The target is a DUF2478 domain-containing protein from Cupriavidus.

Target sequence: MPQDSHRGSKPDHAGDSTAQVLPIAAIVHADHAGTDRLLTKFVDGLRHAGLRIHGLVQERAENGDKTSTMLVDQHSGQRYPLFQNLGSGSTSCCVDAGSIAAASVAMRRAVEARPDLCVANRFGGLEAQGGGLAAEMLNVAAAGIPLLTIFSNDYLRAWRAFTGDSGTELQPSIEAMYLWFAGLRARHARS

Starting binder: MDNDFIDSMDEDELRDALEAMAELIQLMARRSPKGDEDKLEDLIDAFEELAEAYEAKVKRRKK

Backbone model:
Amino acid sequence: MPQDSHRGSKPDHAGDSTAQVLPIAAIVHADHAGTDRLLTKFVDGLRHAGLRIHGLVQERAENGDKTSTMLVDQHSGQRYPLFQNLGSGSTSCCVDAGSIAAASVAMRRAVEARPDLCVANRFGGLEAQGGGLAAEMLNVAAAGIPLLTIFSNDYLRAWRAFTGDSGTELQPSIEAMYLWFAGLRARHARS
Amino acid sequence: MDNDFIDSMDEDELRDALEAMAELIQLMARRSPKGDEDKLEDLIDAFEELAEAYEAKVKRRKK
């Protein structure tokens, strides 16, 4: 007999529409900078509507160099370098441990503040292995706070394991993000 | 354009999402008319896409 898996990811009908779905979603990207801009646009739109947003997004410096990427705290506006500054001769794009620690603090504060949305800049290699911001992201979602992040298709399998197939995968479009968020707000308001 | 997310929603879910999106539109329209037209337009475009999906579901149910 079939035992598991084939349909376990999604409920069939409205009666189970929220029971097996965590309020965690990710944009599956193929274009790094374009997807970061979409996330920023979405967050700015919600903030403009008066909603409280916490978490981290990525921005590049105006010269566009990848190693100049900054993490931006969406609540405080504080900025942290994503990568270590090892000088121009470095071949390593090592993630700055101090910046990840600061991001972790920001995410943990989101659980207490209970914002309308929390964003995590990436679900990437560190998170795929259970490190980085992985624990913080799950804690935010477990608290019932909508969490939105971004991953490249290379991490699709790890993302599904991370969420236990209870997350939502979004196309990189502003419409998909608004639909996901509006659906969560509708369910919350009615219960 | 569209994705499995919209296609997976039933008629009641689409209606509830439309109501929630209308509320977001009202919140955005009230807070600042200046400098936010593109953000409001994005939200209205999403609302219109959702409304088309809802109307299609209603039309099929009448059969």

Every structure and outcome here is computed, and none has been confirmed by experiment.

What does the swap L24I do to the binder's second helix, where Leu24 rests against the target's Leu51?

Prediction: The mutant scores about level with the starting design, which remains the baseline. The model cannot place it with confidence, so how isoleucine would fit is uncertain.

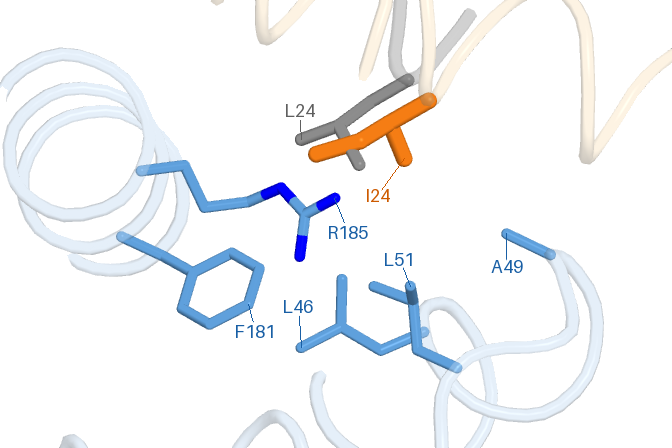
L24I near the target's Leu51, Phe181 and Arg185, with the old side chain in gray, the new one in orange and target residues in blue. Only one of the repeated predictions is pictured each time, with dashes for its possible hydrogen bonds; some don't hold up in repeat predictions, and the text doesn't count them.

What about L24A, which trims that same leucine beside the target's Leu51 to a methyl group?

Prediction: This swap is expected to hurt and is dropped. Again there is no reliable pose. Since isoleucine makes little difference, the position may need hydrophobic bulk more than leucine's exact shape.

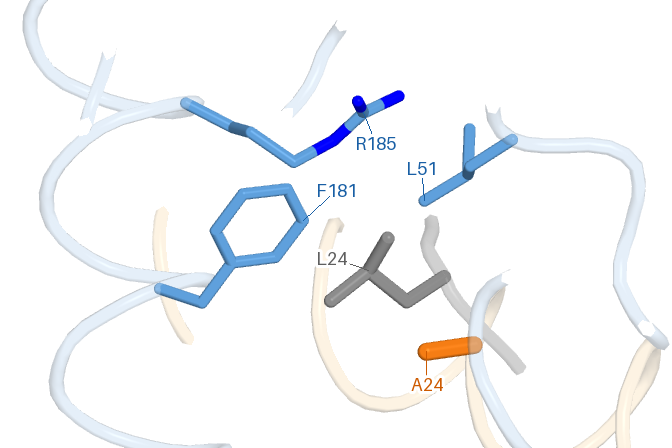
L24A beside the target's Leu51, Phe181 and Arg185.

The binder's loop residue Asp36 touches and hydrogen-bonds to the target's His48. How does D36H compare?

Prediction: It outperforms in silico and becomes the baseline. His36 lies against His48 without the hydrogen bond. The binder's Arg31 now packs against His48 too, Ser32 bonds to it through the backbone, and Leu24 reaches the target's Phe181. The ring may help the whole loop settle around His48.

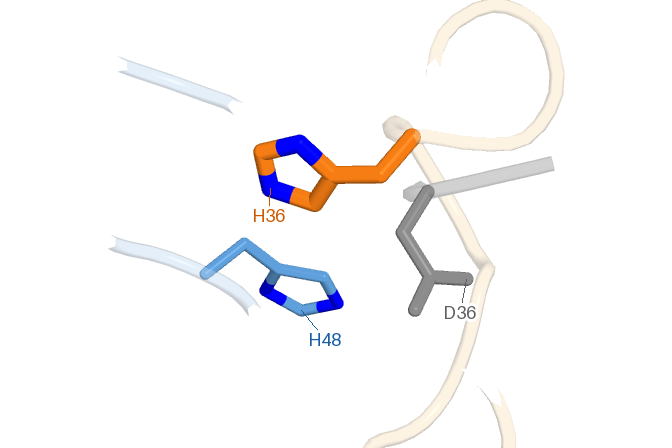
D36H next to the target's His48.

The binder's Leu27 grazes the target's Ala49, while Lys39 lies across the target's Lys41, Asp44 and Gly45. What comes of L27I/K39R?

Prediction: The mutant is far less likely to bind, by the model, and the baseline stays. Both swaps look conservative, but without a trustworthy pose, no contacts explain the drop and neither can be singled out.

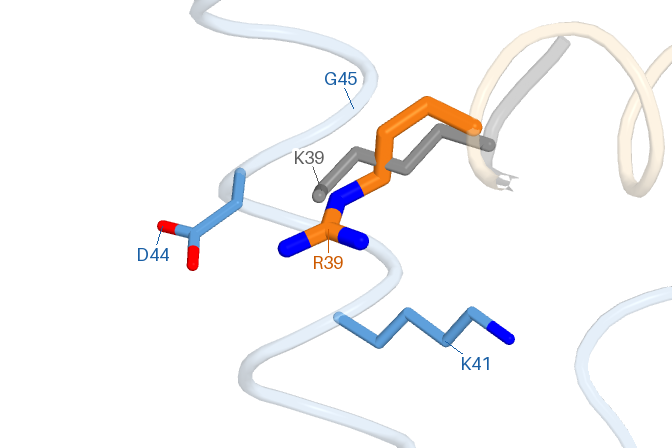
K39R with the target's Lys41, Asp44 and Gly45.

In the binder's first helix, Phe5 presses on the target's Thr168, Leu179 and Trp180. What happens with F5I?

Prediction: The calculation favors it, and Ile5 joins the baseline. Isoleucine keeps the contact with Trp180 and picks up the target's Leu170. A compact, branched side chain may fit this hydrophobic patch better than a flat ring.

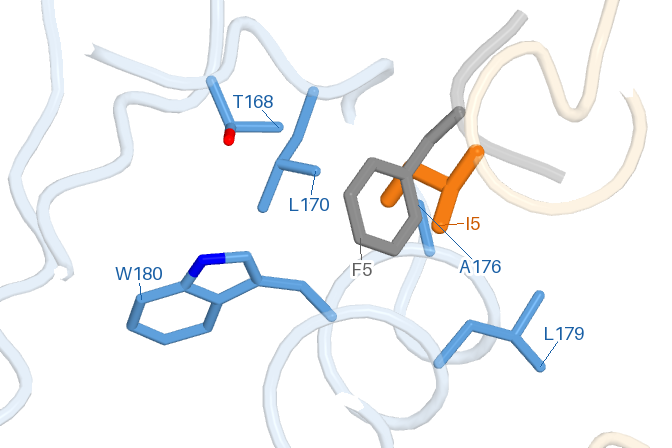
F5I among the target's Thr168, Leu170, Leu179 and Trp180.

How does I5V/S32D fare? It shortens the binder's side chain against the target's Leu170 and Trp180, and replaces the loop serine that has a backbone hydrogen bond with the target's His48.

Prediction: It scores far below the baseline and is discarded. The binder's placement is uncertain. Valine may underfill the patch, or aspartate may disturb the loop, but the pair cannot separate those ideas.

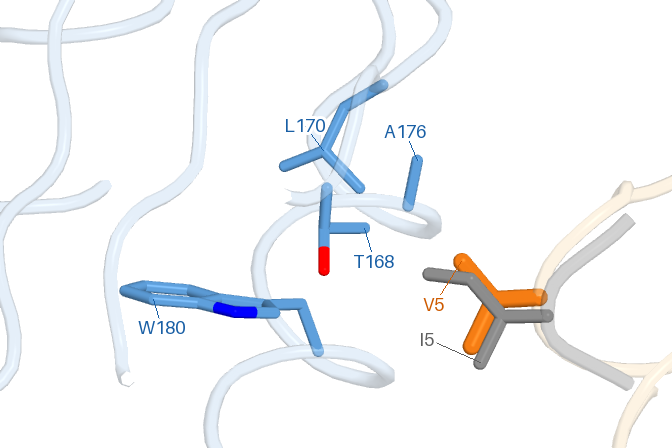
I5V near the target's Leu170, Ala176 and Trp180.

What is the effect of D2I/M21V/M28H? The binder's Asp2 brushes the target's Gln171, Met21 covers Tyr178, Leu179 and Ala182, and Met28 sits on Gly45 and Ala49.

Prediction: The calculation strongly disfavors this mutant, so the baseline holds. No dependable pose emerges. Flexible methionines may follow this largely nonpolar surface better than a short valine or polar histidine, though no swap is tested alone.

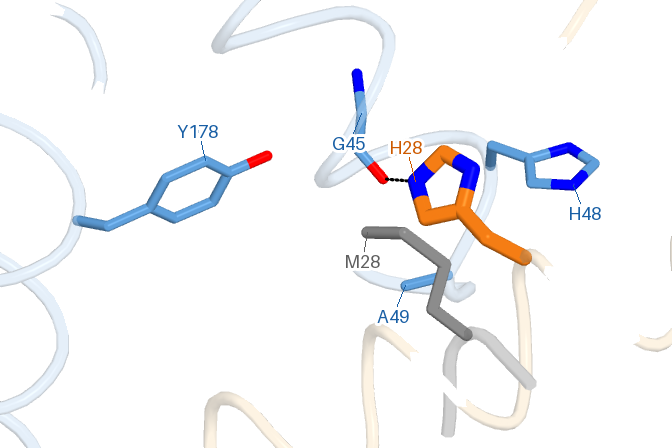
M28H with the target's Gly45, His48, Ala49 and Tyr178.

The binder's Ala17 just reaches the target's Ala182 and Ala186, and Lys39 still spans the target's Lys41, Asp44 and Gly45. Where does A17S/K39H land?

Prediction: It lands above the baseline and replaces it. Ser17 remains a light contact, now also near the target's Gly183, and His39 keeps lysine's partners. The binder's Asp38 stops packing on Lys41, and Asp42 nears the like-charged target residue Glu175. These contacts do not explain the gain, though removing a positive charge beside Lys41 could contribute.

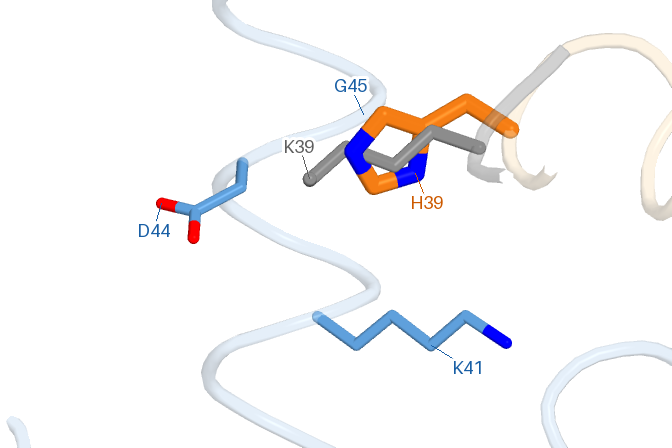
K39H against the target's Lys41, Asp44 and Gly45.

Asp4, in the binder's first helix, has no lasting contact with the target. What does D4Q do?

Prediction: The calculation is essentially indifferent, and Asp4 stays. Glutamine finds no steady partner either, which probably explains why removing the charge matters so little.

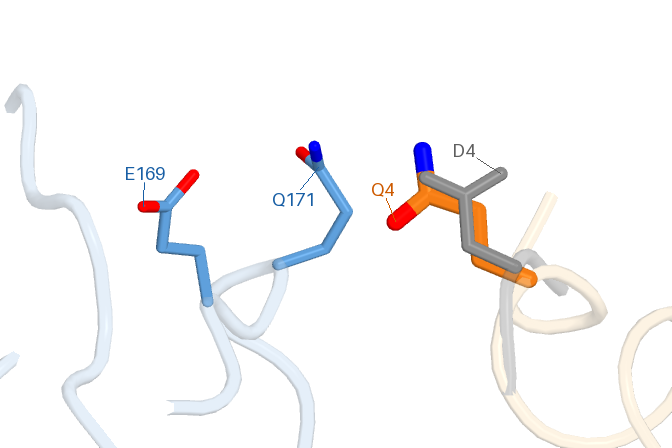
D4Q near the target's Glu169 and Gln171.

On the binder's second helix, Asp16 forms a salt bridge with the target's Arg190, and Glu23 skims the target's Arg185. How does D16Y/E23Q turn out?

Prediction: It roughly ties with the baseline and is not kept. Tyr16 packs against Arg190, Gln23 has no steady partner, and the binder's Met28 gains contact with the target's His48. An aromatic ring against arginine may make up for the lost salt bridge.

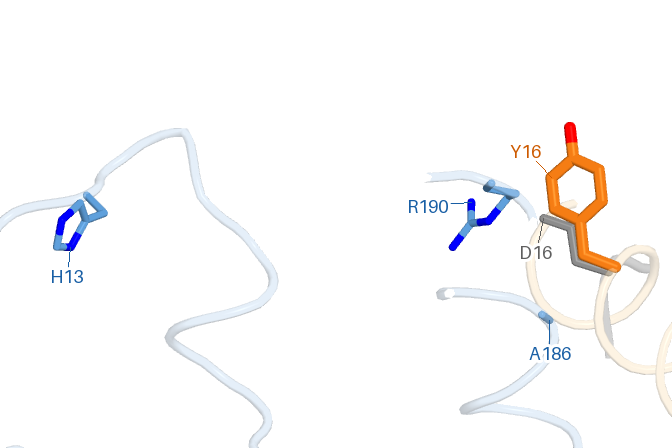
D16Y with the target's Ala186 and Arg190.

What happens with R31H/D38E/L43M? The binder's Arg31 hydrogen-bonds to the backbone of the target's His48 and covers Ala49 and Gly50. The binder's Asp38 pairs with the target's Lys41, and Leu43 leans on the target's Tyr178.

Prediction: The mutant is more likely to bind, by the model, and all three swaps enter the baseline. His31 stays on Ala49 and Gly50, while the binder's Ser32 now bonds to the His48 backbone. The longer Glu38 adds packing to its salt bridge, and Met43 stays on Tyr178.

Elsewhere, the binder's Met28 gains His48 and Met21 loses Leu179. Its Asp42 and Asp45 move clear of the target's Glu175, though Glu49 moves close. Closer packing and less charge repulsion may both help, and the credit is shared.

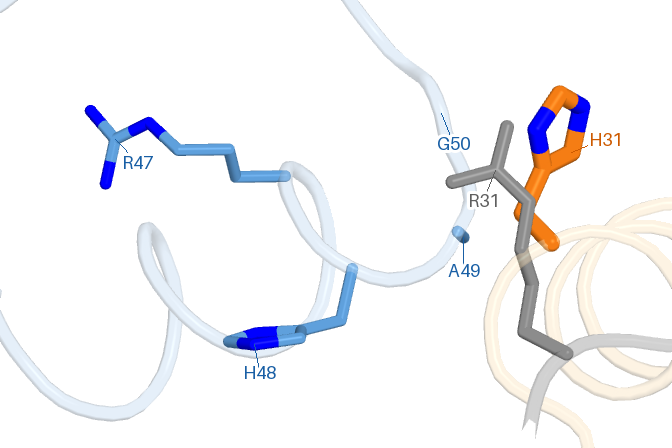
R31H beside the target's His48, Ala49 and Gly50.

How does M9Y/D16W/M43W compare? The binder's Met9 lightly touches the target's Leu179 and Gly183, Asp16 pairs with Arg190, and Met43 rests on Tyr178.

Prediction: It underperforms badly in silico and is set aside. Tyr9 bonds to the backbone of Leu179, and Trp16 packs on Arg190. Trp43 hydrogen-bonds to Tyr178 and spreads onto the target's Gly45, Leu46 and Ala49. However, the binder's Ile5 loses Leu170 and Leu179, and Met21 loses Ala182. The large rings may make their own contacts by prying others apart.

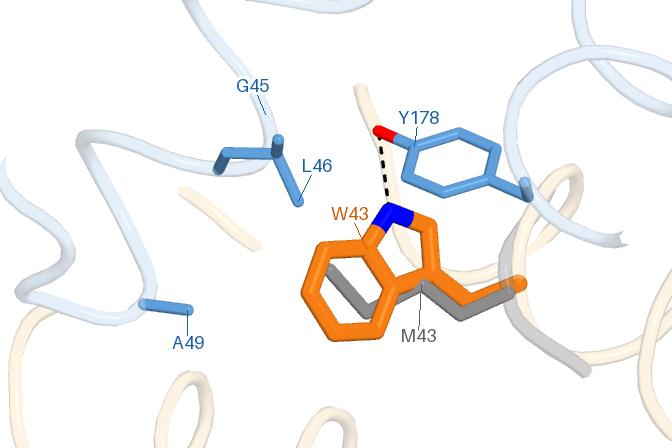
M43W among the target's Gly45, Leu46, Ala49 and Tyr178.

Glu38, on the binder's third helix, both packs and forms a salt bridge with the target's Lys41. What does E38W change?

Prediction: It is expected to hurt, so Glu38 remains. Tryptophan hardly reaches Lys41. The binder's Ser32 also lets go of the target's His48, although Pro33 gains contact there. With aspartate and glutamate both able to pair with Lys41, this position probably wants a negative charge.

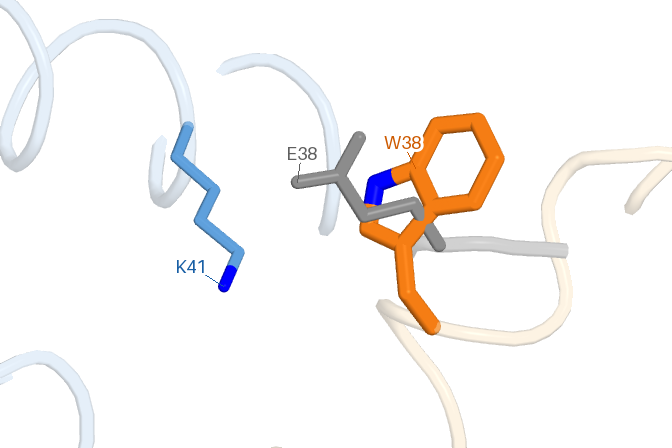
E38W next to the target's Lys41.

The binder's Leu27 sits on the target's Ala49, Met28 on Gly45 and His48, and Met43 on Tyr178. What comes of L27Y/M28F/M43R?

Prediction: The mutant scores far below the baseline, which is retained. Tyr27 spreads over the target's His48, Ala49 and Gly50, and Arg43 bonds to the Gly45 backbone while touching Tyr178. Phe28 has no steady contact, and the binder's Leu24 trades Phe181 and Arg185 for Tyr178. Added bulk may displace the second helix, and a charge at 43 may suit its nonpolar surroundings poorly.

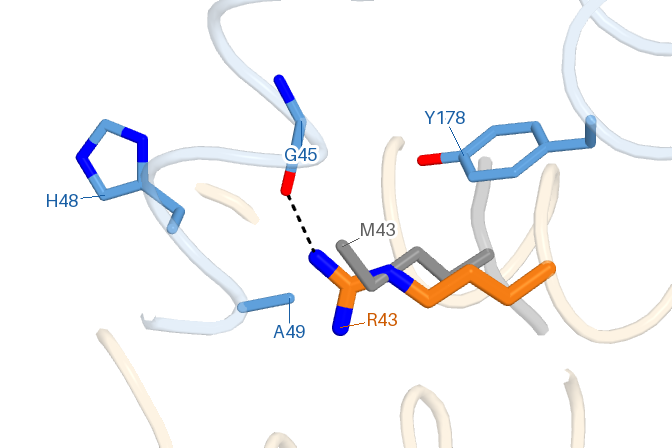
M43R with the target's Gly45, His48, Ala49 and Tyr178.

What about L24A/M43W/E49N? The binder's Leu24 contacts the target's Leu51, Phe181 and Arg185, Met43 meets Tyr178, and Glu49 lies against the like-charged Glu175.

Prediction: It is heavily disfavored by the calculation and is not adopted. The pose shifts. Ala24 only grazes the target's Ala182, Trp43 packs on Leu46 and bonds to Tyr178, and Asn49 scarcely meets Glu175. The binder's Met21, His31 and Ser32 all lose packing. L24A is unfavorable alone, so it probably contributes, and any benefit of removing Glu49's charge is hidden.

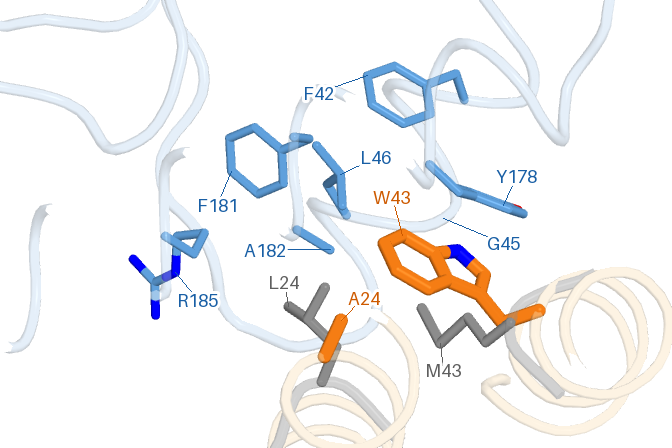
M43W and L24A near the target's Leu46, Tyr178, Phe181 and Ala182.

The best design overall carries F5I/A17S/R31H/D36H/D38E/K39H/L43M. It scores far above the start in silico, with a confidently modelled interface.

Final binder: MDNDIIDSMDEDELRDSLEAMAELIQLMARHSPKGHEEHLEDMIDAFEELAEAYEAKVKRRKK

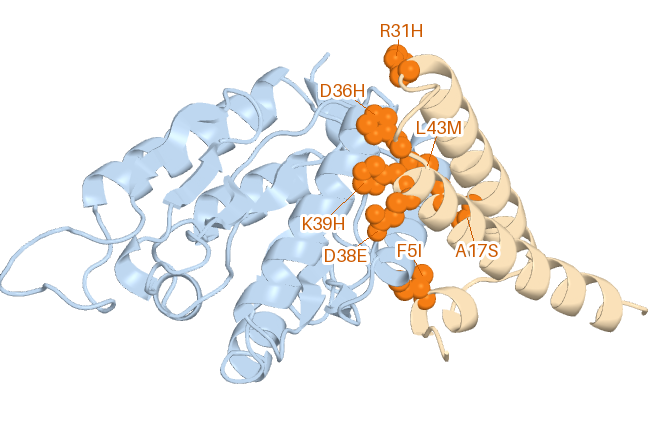
The final complex, with the target in pale blue, the binder in pale orange and side chains that differ from the start as orange spheres.

The predictions favor a hydrophobic core of medium-sized binder side chains. Ile5 fits the target's Leu170, Ala176, Leu179 and Trp180, and Leu24 supplies bulk against Leu51, Phe181 and Arg185. Methionines at binder positions 21 and 43 meet the target's Tyr178, and another at 28 covers Gly45 and His48.

Around that core, the model favors histidine at binder position 36, which joins Ser32 in packing on and hydrogen-bonding to the target's His48 in the final structure. Binder histidines also sit over Ala49 and Gly50 (position 31) and Asp44 (position 39), though neither is tested alone. Acidic binder residues at 38 and 42 pair with the target's Lys41. Those at 16 and 23 pair with Arg190 and Arg185 but appear more replaceable.

The calculations argue against shrinking Leu24 to alanine or trading the acid at 38 for tryptophan. More tentatively, since these swaps come in groups, they disfavor rings at 28 and tryptophan or arginine at 43, where new contacts coincide with losses elsewhere in the interface.